# Shaping a minibinder for a LytTR-type domain

A surface that mixes oily side chains with acidic ones poses a chemical problem: a binder must cover the nonpolar patches without leaving charged groups cut off from water or a partner. Here a 91-residue minibinder faces such a site on an HTH LytTR-type domain-containing protein. All structures and outcomes are model predictions, untested by experiment.

Target sequence: MTQQIRLLDRDGNPCTVNIEDLITIKPTSDGPVFYTKDGMYFYPTTLDELLILFKEIGFERLDRTNLVNLNHVKAFDPKARKVYFEQPWSKDSKFATVSEANMNKVEHLAKEENAKYKAFPRPSLFWKK

Starting binder: SEEELEREIERLLRILERDNRVMMRVARAAAPFLSPRTKSLVKRYKNIVKTLREPPRVFSLREVIRYLRLFIKRQRRFIRHLERILRNGGR

Predicted starting complex, target first:
């Protein structure tokens, strides 16, 4: 069974969200905002308070500006210090930032195997470096 | 003991319900003096208390208790802010 939580929509009304659909939580001037693929949801508490509940279901703080559901992370770019929620990613893909202190939480996602399965636009161009 | 944790959660939820009624009473009295942002926060607090009545089963009872205690403190600070607005605006 899918587990559900009640959050607030943009108008401040209760709505039901599948917990597994939650990707990130980010601060705004009006409080934290939960993001799914297609939606935004609101809750008037702090990221530190929310982490109390959400750490057990896979959320981690990767930077001052986020909580990230690691179950949704598909790729990590260690050079840019960004995690992505799709593979392959592009410059238009959604991401969350990773501070240097938190890189160890996601470094395993930059394994050789992920790089091996990326499409090669031109092997000679890539390999010369 | 699980039953002790469940009783504590029930106690905290009763406090939340009471505090929510206090918040709404003060907010209604202060309504002519509230900014749109503050009115929005009142609505968010009112509606969040409704969502906290049955926490999702994935959360541990101890962490729910920790969260509820922090939420109560935060809402009480907001209530005191509303009370100050009412006193200052009423002259």
């Amino acid at each position: 069974m899918t587990q559900q939580i009640r959050l607030l929509d943009r108008d401040g009304n209760p709505c039901t969200v599948n917990i597994e659909d939650l990707i990130t939580i980010k601060p705004t001037s009006d409080g934290p905002v939960f993001y799914t693929k297609d939606g935004m949801y609101f809750y008037p508490t702090t990221l530190d308070e929310l982490l109390i509940l959400f750490k057990e279901i896979g959320f981690e703080r990767l930077d001052r500006t986020n909580l990230v559901n690691l179950n949704h992370v598909k790729a990590f770019d260690p050079k840019a210090r960004k995690v992505y929620f799709e593979q392959p990613w592009s410059k238009d893909s959604k991401f969350a930032t990773v501070s240097e202190a938190n890189m160890n939480k996601v470094e395993h996602l930059a394994k050789e195997e992920n790089a091996k399965y990326k499409a090669f636009p031109r092997p000679s161009l890539f390999w010369k470096k | 003991s699980e039953e002790e944790l469940e009783r504590e959660i029930e106690r905290l939820l009763r406090i939340l319900e009471r505090d929510n009624r206090v918040m709404m009473r003060v907010a209604r009295a202060a309504a002519p003096f509230l900014s749109p942002r503050t009115k929005s926060l009142v609505k968010r607090y009112k509606n969040i208390v409704k969502t906290l009545r049955e926490p999702p089963r994935v959360f541990s009872l101890r962490e729910v208790i920790r969260y509820l205690r922090l939420f109560i403190k935060r809402q009480r600070r907001f209530i005191r802010h509303l009370e100050r607005i009412l006193r200052n605006g009423g002259r």

Each candidate makes changes to the parent sequence, the best binder so far, and is compared with it.

## 1. Tyr67Ile

Problem: Tyr67, on binder helix 3, rests against target Tyr43, Thr45, Glu49 and Leu53. Is binding with Tyr67Ile predicted to be tighter, looser or the same?

Solution: Far looser in the prediction, and the parent sequence stays. No reliable pose emerges, but isoleucine may be unable to fill the space of a flat ring.

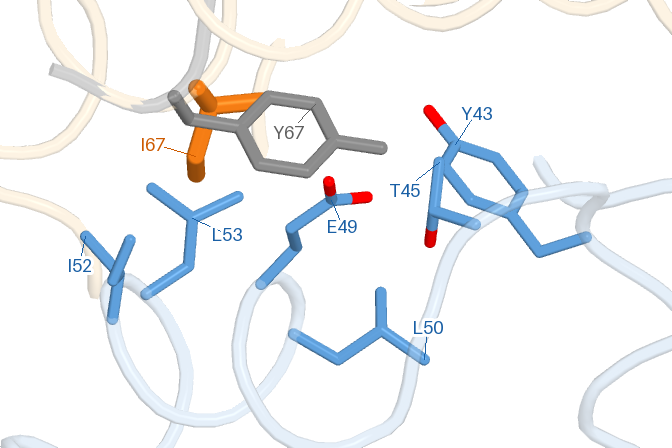
Tyr67Ile overlaid on the parent pose, with the old side chain gray, the new one orange, and target residues including Tyr43 and Leu53 blue. Each close-up shows one of several predicted models, with close polar atoms joined by dashes; only those that persist from model to model count as bonds in the text.

## 2. Phe59Arg

Problem: Phe59, in a binder loop, nestles among target Ile5, Leu53, Phe54 and Ile57. What would you expect Phe59Arg to do to binding strength?

Solution: It is expected to weaken it greatly and is dropped. The binder cannot be placed with confidence, plausibly because a charge suits this oily patch poorly.

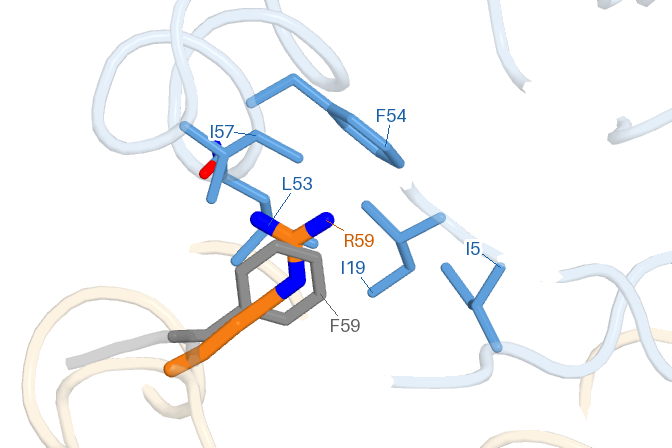
Phe59Arg overlaid on the parent pose, near target Ile5, Leu53, Phe54 and Ile57.

## 3. Lys43Arg/Tyr67Thr

Problem: Lys43, on binder helix 2, hydrogen-bonds to target Asn13 and the Asp11 backbone, while binder Tyr67 covers the patch around target Leu53. Would Lys43Arg/Tyr67Thr destabilise the complex?

Solution: Yes, severe destabilisation is predicted, and neither change is kept. Losing the ring is a plausible cause, but with two changes and no trustworthy pose, blame is uncertain.

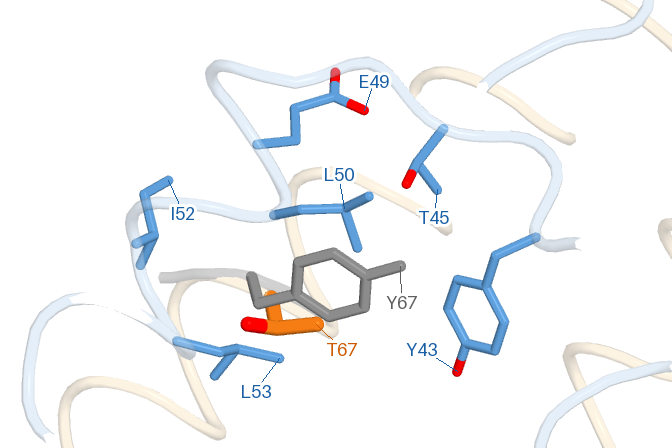
Tyr67Thr overlaid on the parent pose, near target Tyr43, Thr45, Glu49 and Leu53.

## 4. Arg44Lys

Problem: Arg44, on binder helix 2, lies against target Leu8 and Phe42 and hydrogen-bonds to the Asp30 backbone. What does Arg44Lys do to affinity?

Solution: Predicted affinity holds steady, so arginine stays. Lysine loses the hydrogen bond and touches target Leu8 and Pro44, suggesting that another long, positive side chain suffices.

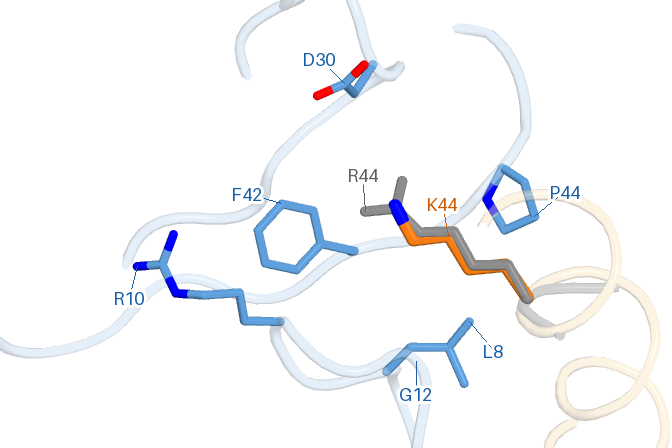
Arg44Lys beside target Leu8, Asp30, Phe42 and Pro44.

## 5. Glu63Ser

Problem: Glu63, on binder helix 3, touches target Ile52 and sits near target Glu56. Is the effect of Glu63Ser on affinity positive, negative or null?

Solution: Positive, as modelled. Serine hydrogen-bonds to target Glu56, probably replacing repulsion between two acids with an attraction. Glu63Ser enters the parent sequence.

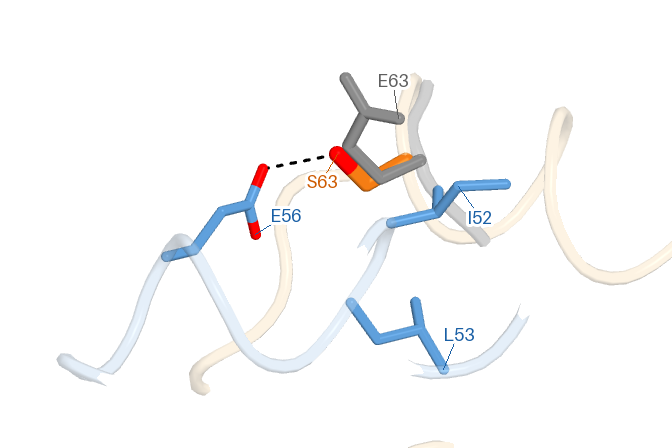
Glu63Ser beside target Ile52, Leu53 and Glu56.

## 6. Tyr67Asn

Problem: Binder Tyr67 still spans target Tyr43, Thr45, Glu49 and Leu53. What is your verdict on Tyr67Asn: tighter, looser or the same?

Solution: Much looser by prediction, so it is set aside. Asparagine hydrogen-bonds to target Thr45 but seems too small and polar to cover the rest. The pose shifts: binder Asn47 takes over from Lys43 in bonding to target Asp11 and Asn13, and binder Arg37 loses its salt bridge to target Asp30.

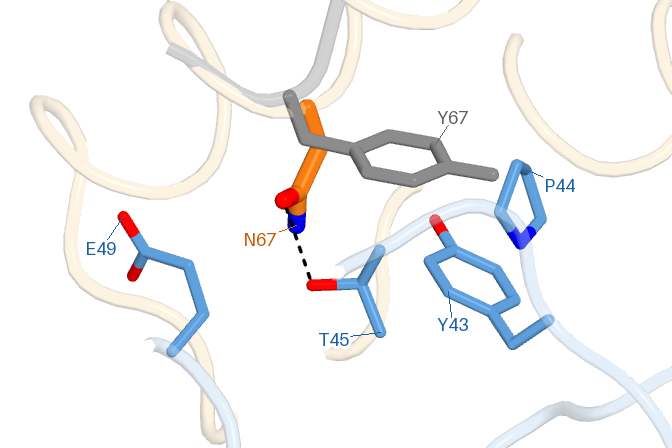
Tyr67Asn near target Tyr43, Pro44, Thr45 and Glu49, with the parent overlaid on the new pose.

## 7. Val58Ile

Problem: Val58, in the binder loop, contacts target Gln3 and Ile57. What, if anything, should Val58Ile do to binding strength?

Solution: Probably nothing, according to the model, and valine stays. Isoleucine meets the same residues, so its extra carbon apparently adds little, although binder Tyr67 gains a hydrogen bond to target Thr45.

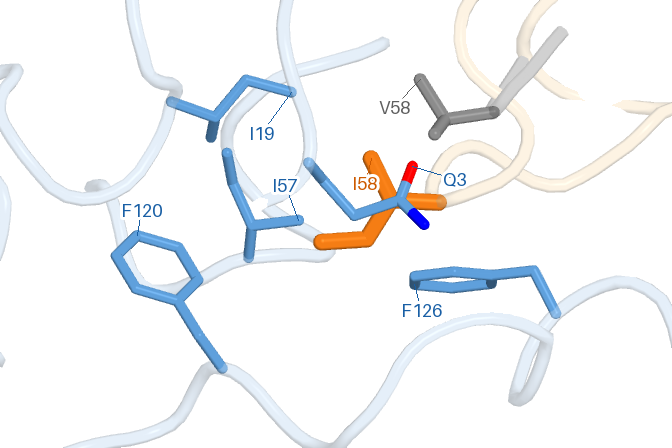
Val58Ile beside target Gln3, Ile19 and Ile57.

## 8. Tyr67Phe

Problem: Binder Tyr67 carries a hydroxyl on the ring that meets target Tyr43, Thr45, Glu49 and Leu53. Would removing it through Tyr67Phe destabilise the complex?

Solution: No, the complex is predicted to be stabilised. Phenylalanine keeps those partners, though binder Arg74 leaves target Thr45. The ring likely supplies the useful packing without the cost of burying a hydroxyl. Tyr67Phe is carried forward.

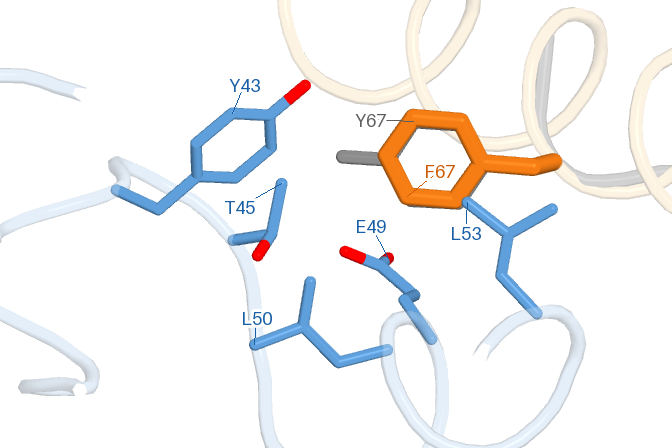
Tyr67Phe beside target Tyr43, Thr45, Glu49 and Leu53.

## 9. Arg57His/Phe59Val

Problem: In the binder loop, Arg57 grazes target Gln3, and Phe59 now contacts target Leu53, Phe54 and Ile57. What does Arg57His/Phe59Val do to affinity?

Solution: Nothing meaningful is predicted, and the parent sequence stands. Valine retains target Leu53 and Ile57, while the histidine's backbone hydrogen-bonds to target Gln3. Binder Glu54 also gains a salt bridge to target Arg6. Position 59 may need oiliness more than a ring, though the new bonds could mask a loss.

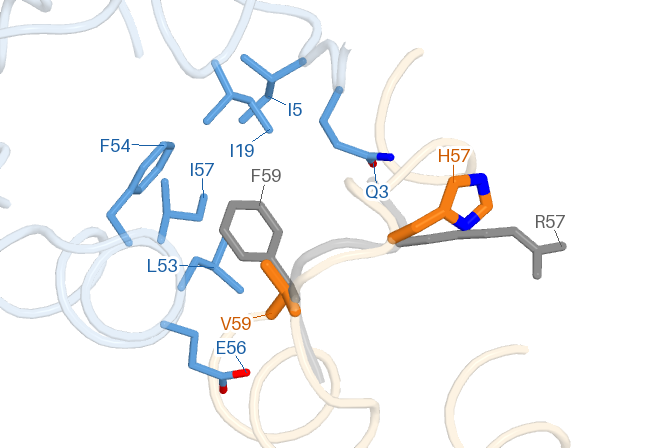
Arg57His/Phe59Val beside target Gln3, Leu53, Phe54 and Ile57.

## 10. Phe67Ile

Problem: Binder Phe67 sits against target Tyr43, Thr45, Glu49 and Leu53. Is the effect of Phe67Ile on affinity positive, negative or null?

Solution: Strongly negative in the model, so phenylalanine remains. Isoleucine reaches only target Glu49 and Leu53, and binder Phe71 loses touch with target Thr45. A broad aromatic face seems necessary to span this patch.

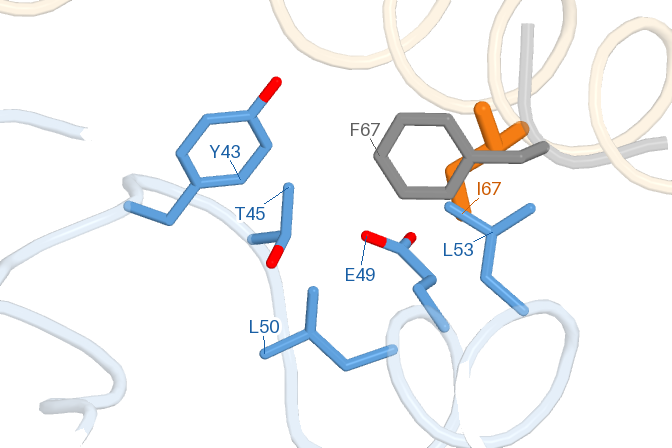
Phe67Ile beside target Tyr43, Thr45, Glu49 and Leu53.

## 11. Lys43Arg

Problem: Binder Lys43 donates hydrogen bonds to target Asn13 and the Asp11 backbone. Does Lys43Arg alone give tighter, looser or the same binding?

Solution: About the same predicted binding, and lysine stays. Arginine only brushes target Asp11 and Gly12, so those bonds may be worth little. This points to Tyr67Thr as the trouble in candidate 3.

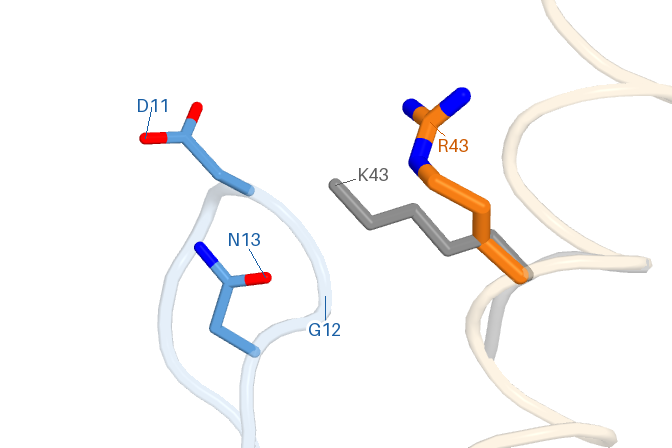
Lys43Arg beside target Asp11, Gly12 and Asn13.

## 12. Leu41Val/Arg44Val

Problem: On binder helix 2, Leu41 skims target Pro44, while Arg44 contacts target Leu8 and Pro44 and bonds to the Asp30 backbone. How would you expect Leu41Val/Arg44Val to affect binding strength?

Solution: The pair is expected to weaken it and is dropped. Binder Val41 makes no lasting contact, and Val44 keeps the packing without the hydrogen bond. Lost positive charge or valine's poor fit in helices could be responsible, and neither change is isolated.

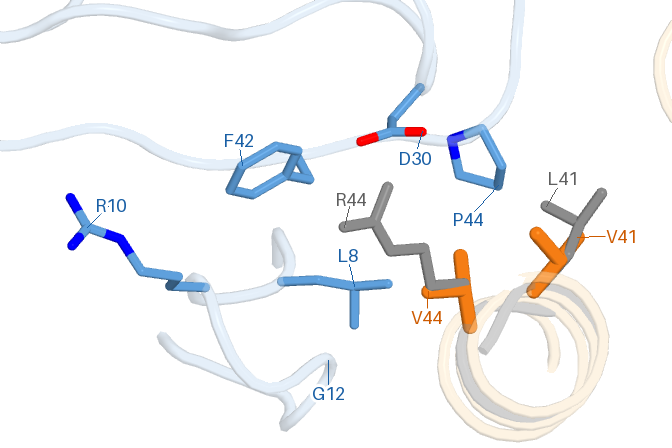
Leu41Val/Arg44Val beside target Leu8, Asp30 and Pro44.

## 13. Arg44Lys

Problem: In the current parent sequence, Arg44 meets target Leu8, Pro44 and the Asp30 backbone. Would Arg44Lys destabilise this complex?

Solution: No, computed stability is about the same, and arginine is retained. Lysine keeps the packing, and binder Arg74 settles against target Glu49. Again, the backbone hydrogen bond looks dispensable.

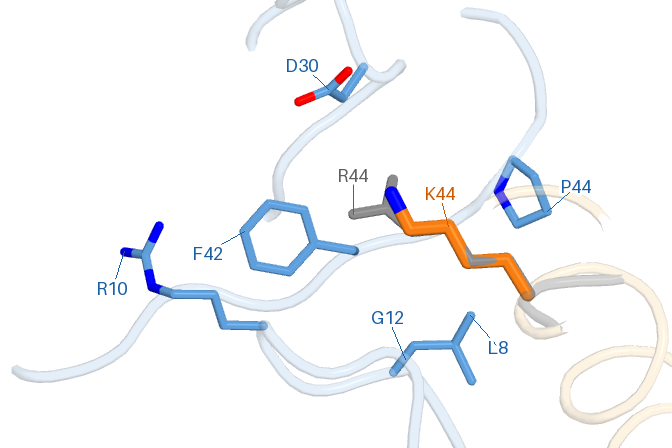
Arg44Lys with target Leu8, Asp30 and Pro44.

## 14. Ser60His

Problem: Ser60, in the binder loop, hydrogen-bonds to target Glu56 through both backbone and side chain. What does Ser60His do to affinity?

Solution: Modelled affinity hardly moves, so serine stays. Histidine preserves the backbone bond and leans on target Glu56, perhaps offsetting the lost hydroxyl.

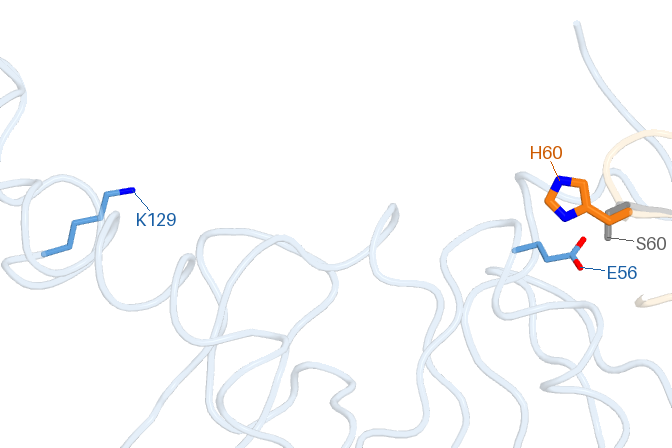
Ser60His beside target Glu56 and Lys129.

## 15. Asn88Arg

Problem: Asn88, on binder helix 3, has no persistent target contact. Is the effect of Asn88Arg on affinity positive, negative or null?

Solution: Null, by prediction, and the change is not kept. Arginine also finds no partner, presumably because it lies too far from the interface.

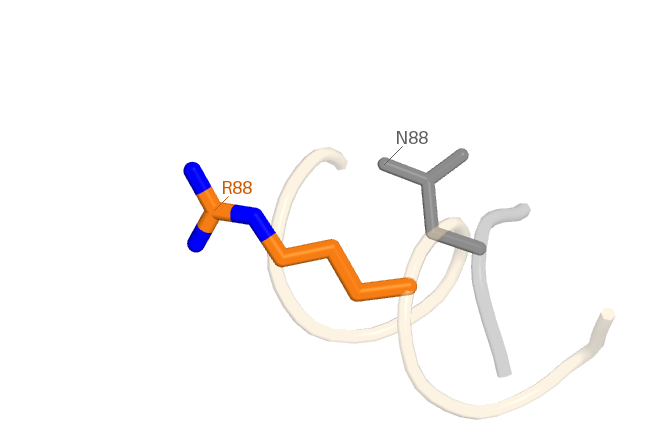
Asn88Arg, with no target residue near enough to show.

## 16. Ser40Arg/Ile48Ala

Problem: On binder helix 2, Ser40 has no regular target partner, while Ile48 presses against target Leu8, Tyr43 and Pro44. What is your verdict on Ser40Arg/Ile48Ala: tighter, looser or the same?

Solution: Tighter, as computed, and both changes join the parent sequence. Arginine forms a salt bridge with target Asp30. Alanine still touches target Tyr43 and Pro44, and its backbone hydrogen-bonds to that tyrosine. Binder Tyr45 gains a hydrogen bond to the target Pro44 backbone, and binder Thr51 gains one to target Tyr43, which binder Phe67 no longer touches. The added charge, a closer fit around alanine, or both may explain the gain.

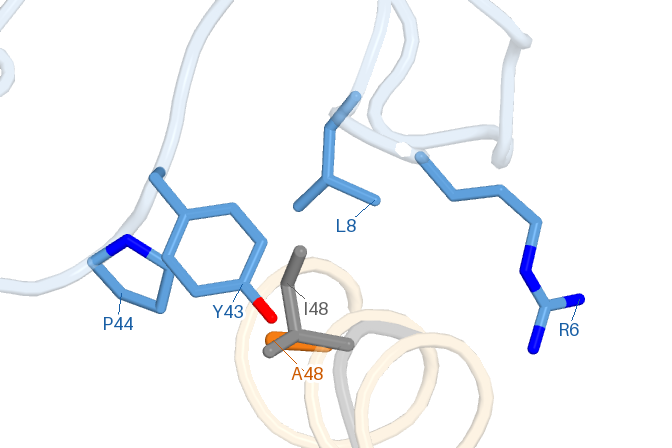
Ile48Ala beside target Arg6, Leu8, Tyr43 and Pro44.

## 17. Arg40Lys

Problem: Binder Arg40 pairs with target Asp30. What would you expect Arg40Lys to do to binding strength?

Solution: Essentially nothing is expected, so arginine stays. Lysine maintains the salt bridge, suggesting that either positive residue serves, although binder Tyr45 loses its bond to target Pro44.

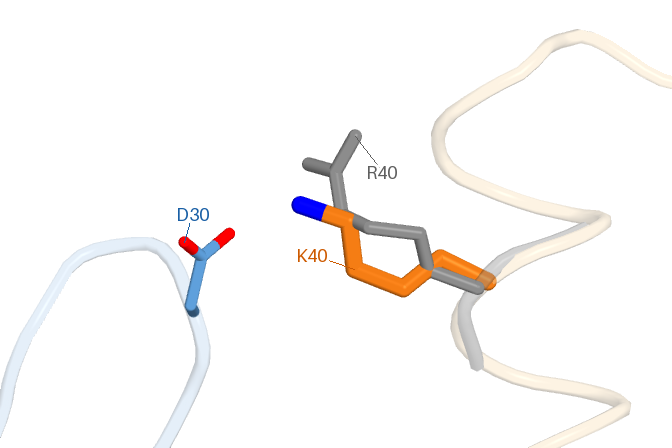
Arg40Lys beside target Asp30.

## What this target wants

The best design is candidate 16: SEEELEREIERLLRILERDNRVMMRVARAAAPFLSPRTKRLVKRYKNAVKTLREPPRVFSLRSVIRFLRLFIKRQRRFIRHLERILRNGGR

It carries Ser40Arg/Ile48Ala/Glu63Ser/Tyr67Phe and is predicted to bind far better than the start, with a confidently modelled interface.

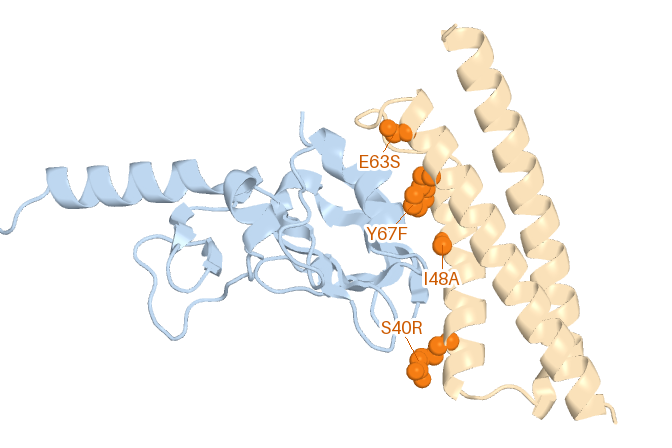
The final complex, with the target pale blue, the binder pale orange and side chains that differ from the start as orange spheres.

The predictions favor an aromatic ring at binder position 67, preferably phenylalanine, against target Thr45, Glu49, Leu50 and Leu53. They also favor a nonpolar residue at binder position 59, facing target Leu53 and Ile57.

Around that core, they favor accommodating the target's acids: neutral serine at binder position 63 beside target Glu56, and long, positive side chains at binder positions 40 and 44 near target Asp30. Binder Arg40 and Ala48 are supported only as a pair. Binder Arg37 and Arg74 also form salt bridges, but are never varied.

The changes to avoid, on these predictions, are branched or small polar replacements for the ring at 67, arginine at 59, an acid at 63, and valines together at 41 and 44.